An arginine projecting from a short helix is the landmark of this site on a RAMA domain-containing protein from Actinomadura. Around it lie more arginines and lysines, along with strands that expose backbone and nonpolar side chains. The binder is an antibody Fv, numbered sequentially along each chain. All structures and binding outcomes here come from computation, not measurement.

Target: MIGFGDDPNSVLRRLAGLNATVSPRVGNRVEDQPNEHKDGKLLPLIEAGRLRAGDMLIWRRPRKKETYRATVTERGCIRLEDGEVFTDPSPAAAKLAGQQTNGWDAWKFDGTKLNDLK

Starting binder: VH: EVQLVESGGGLVQPGGSLRLSCAASGFSISSYLMHWVRQAPGKGLEWVAYISAKEDETDYADSVKGRFTISADTSKNTAYLQMNSLRAEDTAVYYCARSEDTDDDDTPLYFDYWGQGTLVTVSS VL: DIQMTQSPSSLSASVGDRVTITCRASQDIFRQLAWYQQKPGKAPKLLIYSASTLQSGVPSRFSGSGSGTDFTLTISSLQPEDFATYYCQQYWSLPLTFGQGTKVEIK

Predicted structure:
């Protein structure tokens, strides 16, 4: 949550109005990503051999004219195109959509929902 | 049995108007996306428009924006295409088709059922 | 807009031949591709969706492959009833777009 009284959905909605294609003029700069070194929620899928670090996740929203890409990190986090890293797929999706989102249903690897890889 | 039946085609002069209907049976149009796809004589397929009756949401191909309006009447289980300011290049067989609507935004926009088509001829 | 280019525009083949039709997208569409068969005077009929998934009721001689930008429809043993025009269609993004069609004629 951003700490100035903004509700998280309002802030995420404003950010979700940006083009999902990362550009230097519009995209977030890459900052320290403290989550990058934490164990992410996808780590059990990596350990089970159902995902690998570097695998691309896609969330396609053709009717909203948006498509989001992300990569699986070595410790099972999800890295968005702007470089931001999340330990859980749901906050990553919520940032992009600007609203609460079940990232386990939104993000897919090779057409399969993350939730169906468990 | 899923069926889609188009009607309302005919001969019309340039600048004229025509309304096409797509009567659906065997499913509720409120649970699907309804589309119009057209095919000029001897030519390929061109997507025209869709409607989600559930979400009251539409989109159009650039070639028809501002001239065509897709709508739906769920009580009659029927989709419509109002065509205004018709041009010779609008001459085509107009097909009604459906695609599934999904809750997760990853919408599978391909057409599992099609109607038989209705011919629209725009000619002086 | 995503342009879909089919090759060849037409072909002639004998019953029993293996027929291959290709479709190329102007950008990566992953696997969001469908194939349709259209016989003269009839509406198109869905054959394949998600690049390789066979629609219910479609004979197993039809198959699809590919991802990204290059896709193939294969008829493993052409039958007389397969005389038709075949279209690919991307559904990665709006507007939905079709290839120009491939007409398959039986010798």
């Amino acid at each position: 949550m951003i700490g100035f009284g903004d509700d998280p959905n309002s802030v995420l909605r404003r950010l979700a109005g940006l083009n999902a294609t990362v550009s230097p003029r519009v995209g977030n700069r890459v900052e320290d990503q403290p989550n990058e070194h934490k164990d992410g929620k996808l780590l059990p899928l990596i350990e089970a051999g159902r995902l690998r670090a570097g695998d691309m996740l896609i969330w396609r929203r053709p009717r909203k004219k948006e498509t989001y890409r992300a990569t699986v990190t070595e410790r099972g986090c999800i890295r968005l195109e702007d470089g931001e890293v999340f330990t859980d797929p749901s906050p990553a999706a919520a940032k992009l959509a600007g609203q609460q989102t079940n990232g386990w249903d939104a993000w897919k690897f090779d057409g399969t929902k993350l939730n169906d890889l468990k | 049995e899923v069926q889609l039946v188009e009607s309302g085609g005919g001969l019309v002069q340039p600048g004229g108007s025509l309304r096409l209907s797509c009567a659906a049976s065997g499913f509720s149009i409120s649970s699907y996306l309804m589309h119009w796809v057209r095919q000029a004589p001897g030519k390929g397929l061109e997507w025209v428009a869709y409607i989600s009756a559930k979400e009251d949401e539409t989109d159009y191909a650039d070639s028809v924006k501002g001239r065509f309006t897709i709508s739906a009447d769920t009580s009659k289980n029927t989709a419509y295409l109002q065509m205004n300011s018709l041009r010779a290049e609008d001459t085509a067989v107009y097909y009604c088709a459906r695609s599934e609507d999904t809750d997760d935004d990853d919408t599978p926009l391909y057409f599992d059922y099609w109607g038989q088509g209705t011919l629209v001829t725009v000619s002086s | 807009d995503i342009q879909m280019t089919q090759s060849p525009s037409s072909l002639s083949a004998s019953v029993g031949d293996r027929v291959t039709i290709t479709c190329r997208a102007s950008q990566d569409i992953f696997r969001q591709l469908a194939w349709y068969q259209q016989k003269p005077g009839k509406a198109p009929k869905l054959l394949i969706y998600s690049a390789s998934t066979l629609q219910s009721g479609v004979p197993s001689r039809f198959s699809g492959s590919g991802s990204g930008t290059d896709f193939t429809l294969t008829i493993s043993s052409l039958q007389p009833e397969d005389f038709a025009t075949y279209y690919c269609q991307q559904y990665w993004s709006l507007p939905l777009t079709f290839g120009q069609g491939t007409k398959v004629e039986i010798k």

That arginine is Arg63. At the start it forms salt bridges with heavy Glu57 and Asp101 and rests against heavy Leu33 and Thr107. Heavy Asp104, Asp105 and Asp106, in CDR-H3, pair with other basic target residues, while light Tyr91 and Trp92 make backbone hydrogen bonds to target Arg60.

Following heavy L33S and T107G, the target is predicted to be bound far worse than by the starting design. Both mutations shrink side chains that lie against target Arg63, and no reliable pose emerges. Lost support for the arginine is a plausible cause, though the two effects cannot be separated.

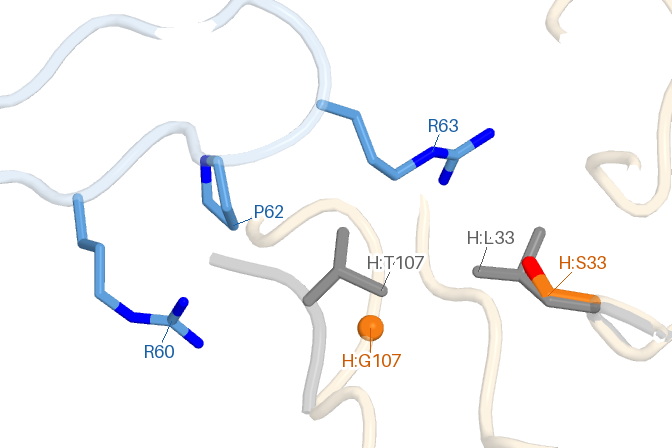
Heavy L33S and T107G laid onto the earlier pose near target Arg60, Pro62 and Arg63, with old side chains gray, new ones orange and target residues blue. In every panel, a dashed line is a polar contact in that particular model; only those that persist from model to model count as bonds in the text.

Predicted affinity following light Y91E decreases relative to the start. The glutamate keeps the backbone hydrogen bond to target Arg60, but the pose shifts and heavy Thr107 no longer rests on target Arg63. The aromatic ring may help position the neighboring loops.

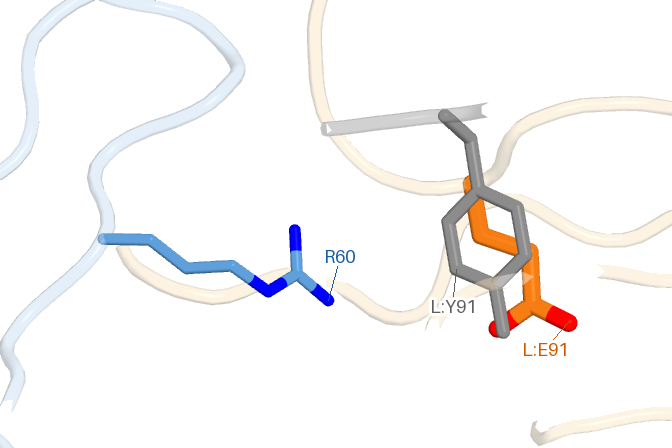
Light Y91E beside target Arg60.

With heavy L33G and D101E in place, computed binding falls sharply. Glycine removes a side chain that cushions target Arg63, and glutamate lengthens an acid paired with it. The complex cannot be modelled with confidence, so neither mutation can be singled out.

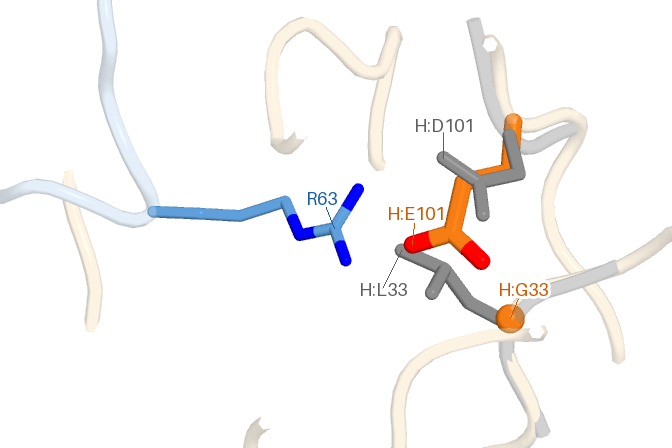
Heavy L33G and D101E laid onto the earlier pose at target Arg63.

Following light F30V, the target is expected to be bound about as well as before. Phenylalanine covers target Met56 and Ile58, whereas valine touches target Asp110 instead. This CDR-L1 position appears not to need a ring. The starting design remains the best design so far.

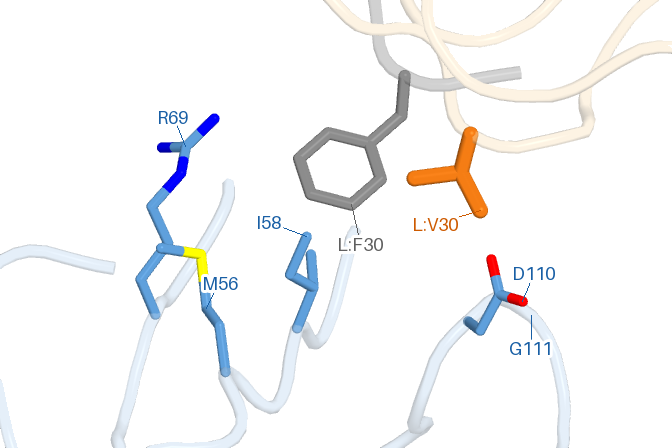
Light F30V with target Met56, Ile58, Asp110 and Gly111.

Modelled affinity following light L94V decreases. Leucine only grazes target Pro62 and Arg63, while valine forms a backbone hydrogen bond with Pro62 and lies against target Arg63 and Lys65. Elsewhere, heavy Thr107 loses its packing on Arg63 and light Phe30 leaves target Ile58. The contacts do not clearly explain the decline.

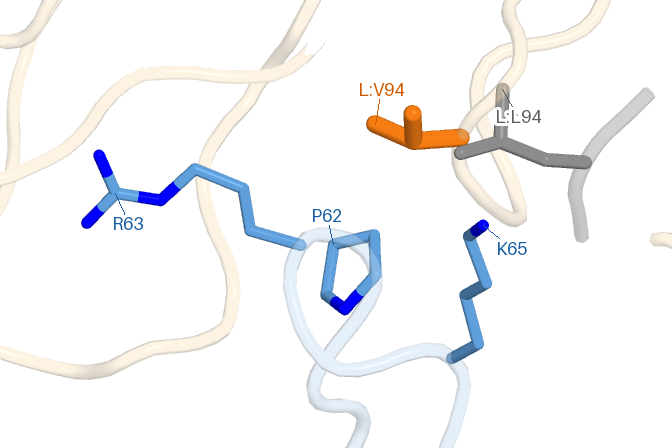
Light L94V with target Pro62, Arg63 and Lys65.

With heavy T107D in place, predicted binding rises. Aspartate retains threonine's backbone hydrogen bond to target Arg60 and replaces neutral contact with target Arg63 by a salt bridge. Heavy Glu57 also gains a bridge to target Lys64, although light Trp92 loses its hydrogen bond to Arg60. Better charge pairing is the likely benefit, and this variant becomes the best design so far.

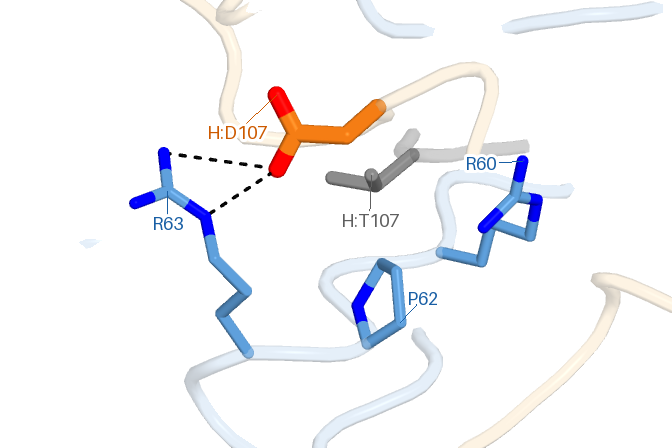
Heavy T107D with target Arg60, Pro62 and Arg63.

Following heavy D105Y and light F30M, the target is predicted to be bound better than by the best design so far. The pose shifts: where the aspartate bridged target Arg61 and Arg63, tyrosine spreads over target Thr101, Asn102, Asp105 and Ala106. Methionine keeps contact with target Ile58 and trades target Met56 for Gly111. Broader packing may outweigh the lost charge pairs, but the credit belongs to the two mutations together, and both are carried forward.

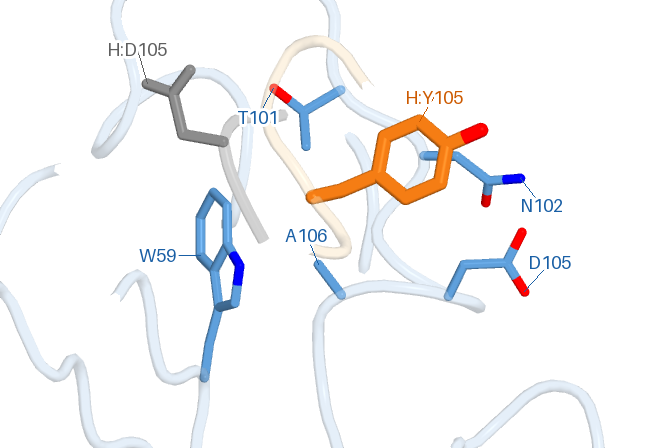
Heavy D105Y, with the old binder laid onto the new pose, near target Trp59, Thr101, Asn102, Asp105 and Ala106.

Computed affinity following heavy E57L decreases greatly against this new reference. The CDR-H2 glutamate forms a salt bridge with target Arg63, while leucine finds no lasting contact with the target. The carboxylate appears to matter.

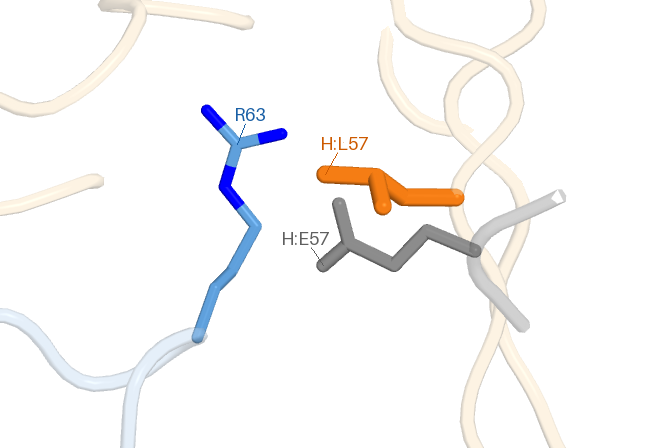
Heavy E57L beside target Arg63.

With heavy D101E and D106W in place, modelled binding rises. Glutamate preserves the salt bridge to target Arg63 and adds packing against it. Tryptophan gives up a bridge to target Lys113, which heavy Asp104 takes over, and covers target Ile58, Trp59, Arg60, Ala106 and Lys108, hydrogen-bonding to the Ala106 backbone. An indole suits such a surface, since arginine and lysine have long nonpolar stems. The individual contributions are unresolved, and the pair joins the best design so far.

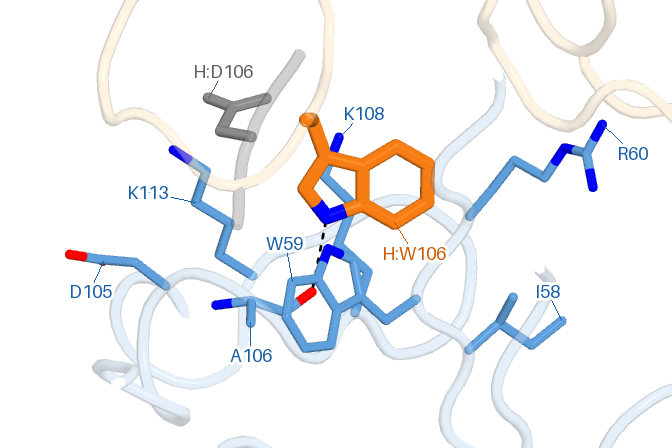
Heavy D106W with target Ile58, Trp59, Arg60, Ala106, Lys108 and Lys113.

Following heavy S52R and D107T, the target is expected to be bound far worse than by the best design so far. The first mutation puts a positive charge where serine skims target Arg63, and the second removes an acid paired with that arginine. No dependable pose is found, and either change could be responsible.

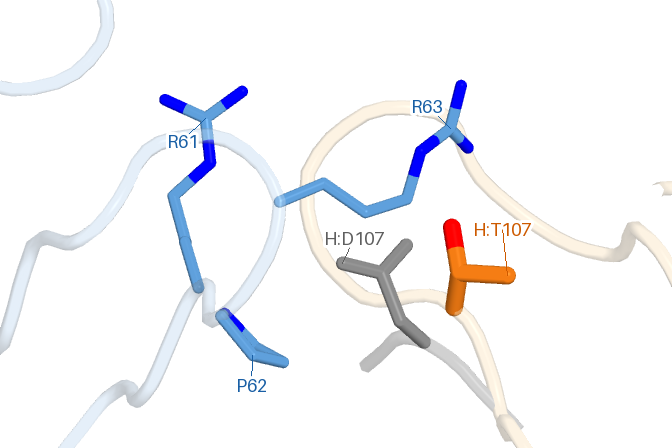
Heavy D107T laid onto the earlier pose near target Arg61, Pro62 and Arg63.

Predicted affinity following heavy Y105I and light R31Y decreases. Isoleucine holds on to target Asp105 and Ala106 but loses tyrosine's packing on target Trp59, Thr101 and Asn102. Light Tyr31 engages target Asp110 and Gly111, which the arginine hardly reached, and the pose shifts. Those gains may not make up for the missing ring.

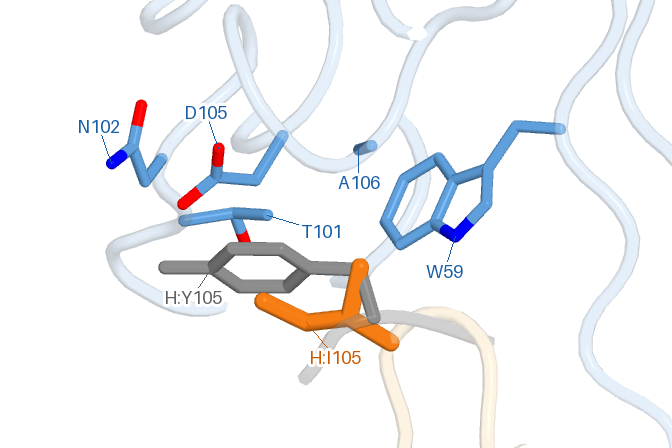
Heavy Y105I with target Trp59, Thr101, Asn102, Asp105 and Ala106.

With heavy D104S and Y105W in place, computed binding falls steeply. Serine exchanges the salt bridge to target Lys113 for hydrogen bonds with target Arg61 and Gln99. Tryptophan covers the same patch as tyrosine but lacks its hydrogen bond to the target Asn102 backbone, and heavy Trp106 loses part of its hold. The missing charge, the bulkier ring or both may be at fault.

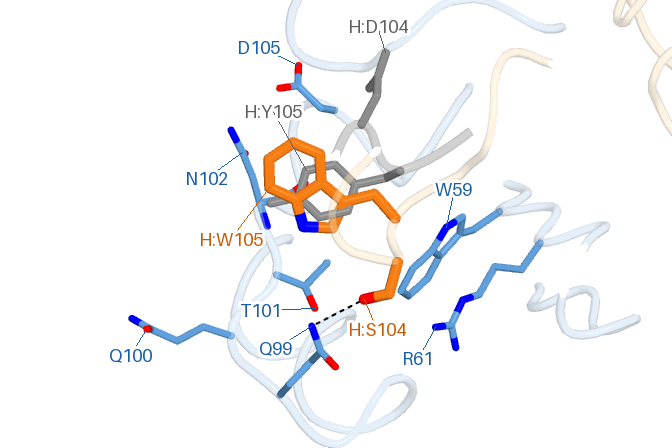
Heavy D104S and Y105W with target Trp59, Arg61, Gln99, Thr101, Asn102 and Asp105.

Following heavy D107E and L109G, the target is predicted to be bound much worse than by the best design so far. Both original side chains lie against target Pro62 and Arg63. The variant keeps a negative charge but extends its reach and removes the leucine's nonpolar surface, either of which could spoil the fit. Its pose is uncertain.

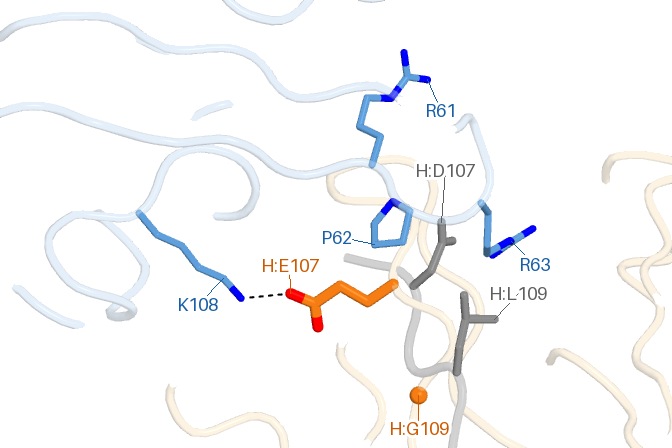
Heavy D107E and L109G with target Arg61, Pro62, Arg63 and Lys108.

Modelled affinity following heavy Y50D and Y105Q decreases markedly. Two rings disappear, one at the fringe of target Arg63 and one spanning the patch around target Asn102. Without a trustworthy pose the cause stays open, but adding an acid near Arg63 is evidently not enough here.

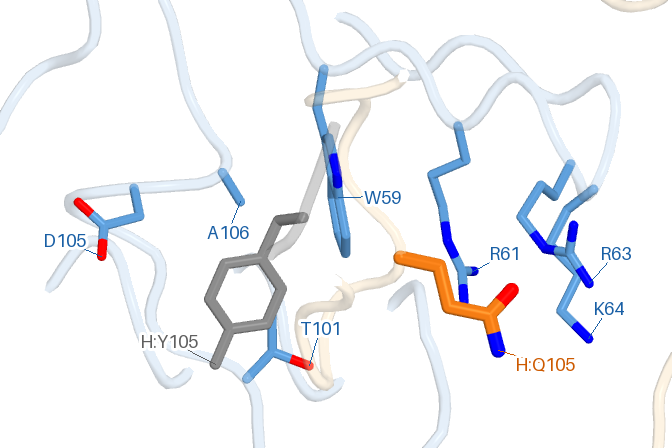
Heavy Y105Q with target Trp59, Arg61, Thr101, Asp105 and Ala106.

With heavy E57S in place, predicted binding falls a long way. Serine merely brushes target Arg63, and a new salt bridge from heavy Glu55 to that arginine does not compensate. Since both leucine and serine fare poorly, position 57 probably needs its negative charge.

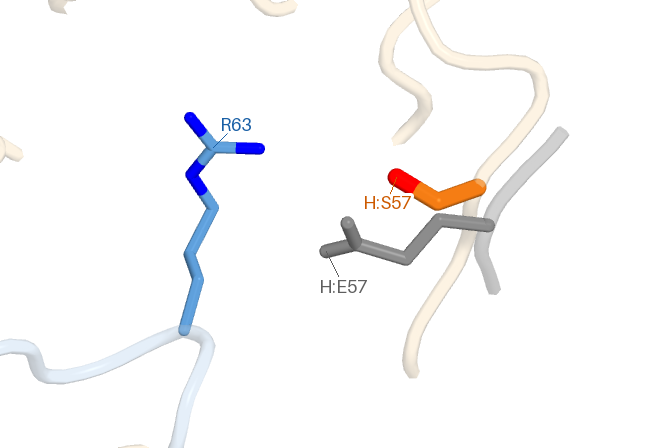
Heavy E57S beside target Arg63.

Following heavy Y50Q and E57W, the target is expected to be bound far worse than by the best design so far. The variant removes a ring bordering target Arg63 and swaps the bridging glutamate for an indole, and no convincing pose results. This fits a need for acid at heavy 57, though the glutamine may contribute.

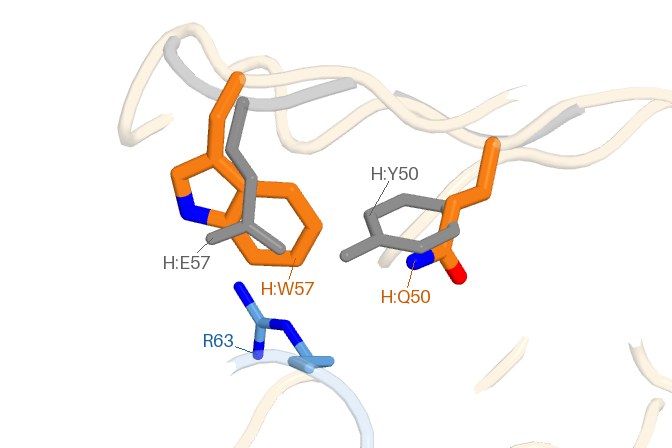
Heavy Y50Q and E57W laid onto the earlier pose at target Arg63.

Computed affinity following heavy Y105I alone decreases. Isoleucine keeps the backbone hydrogen bond to target Trp59 but again loses packing on target Trp59, Thr101 and Asn102, as well as the hydrogen bond to Asn102. Heavy Asp104 and Trp106 also lose contacts, suggesting that tyrosine helps seat the whole loop.

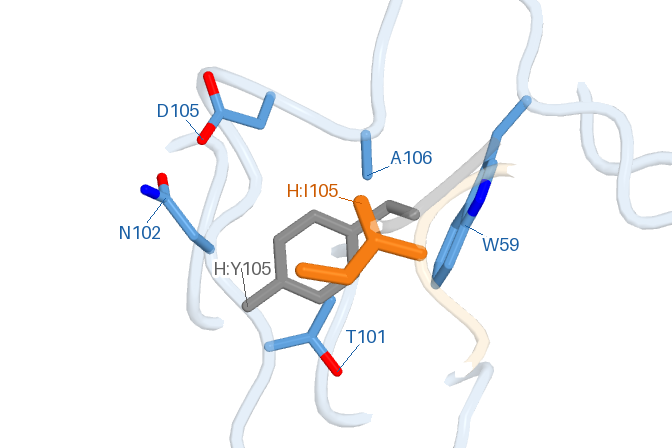
Heavy Y105I alone with target Trp59, Thr101, Asn102, Asp105 and Ala106.

The best design overall carries heavy D101E, D105Y, D106W and T107D with light F30M. It is predicted to bind far better than the start, with moderate confidence in the modelled interface.

Final binder: VH: EVQLVESGGGLVQPGGSLRLSCAASGFSISSYLMHWVRQAPGKGLEWVAYISAKEDETDYADSVKGRFTISADTSKNTAYLQMNSLRAEDTAVYYCARSEETDDYWDPLYFDYWGQGTLVTVSS VL: DIQMTQSPSSLSASVGDRVTITCRASQDIMRQLAWYQQKPGKAPKLLIYSASTLQSGVPSRFSGSGSGTDFTLTISSLQPEDFATYYCQQYWSLPLTFGQGTKVEIK

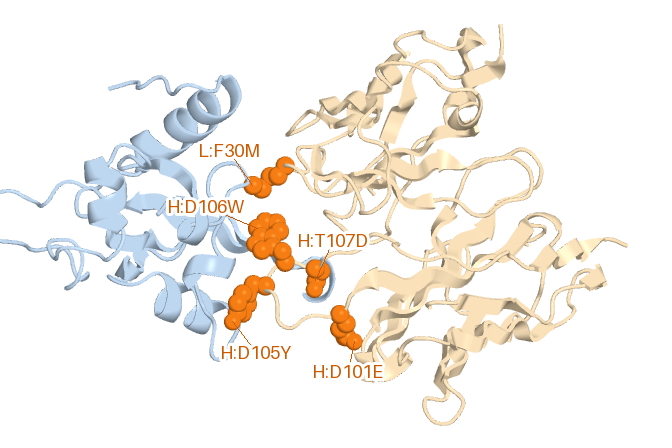
The whole final complex, with the target pale blue, the binder pale orange and side chains that differ from the start as orange spheres.

The predictions favor surrounding target Arg63 with acids at heavy 57, 101 and 107, backed by leucines at heavy 33 and 109. The evidence is most direct for heavy Glu57 and Asp107. On the adjoining surface they favor aromatic packing: tyrosine at heavy 105 across target Trp59, Thr101 and Asn102, and tryptophan at heavy 106 over target Ile58, Arg60 and Lys108, the latter tested only alongside another mutation. Heavy Asp59 and Asp104 pair with target Lys65 and Lys113, and light Trp92 holds target Arg60. Light 30 seems tolerant of different nonpolar residues, while light Tyr91 and Leu94 are better left alone. The predictions disfavor neutralizing heavy Glu57 or replacing heavy Tyr105, and paired mutations also caution against shrinking the nonpolar side chains around target Arg63 or placing positive charge beside it.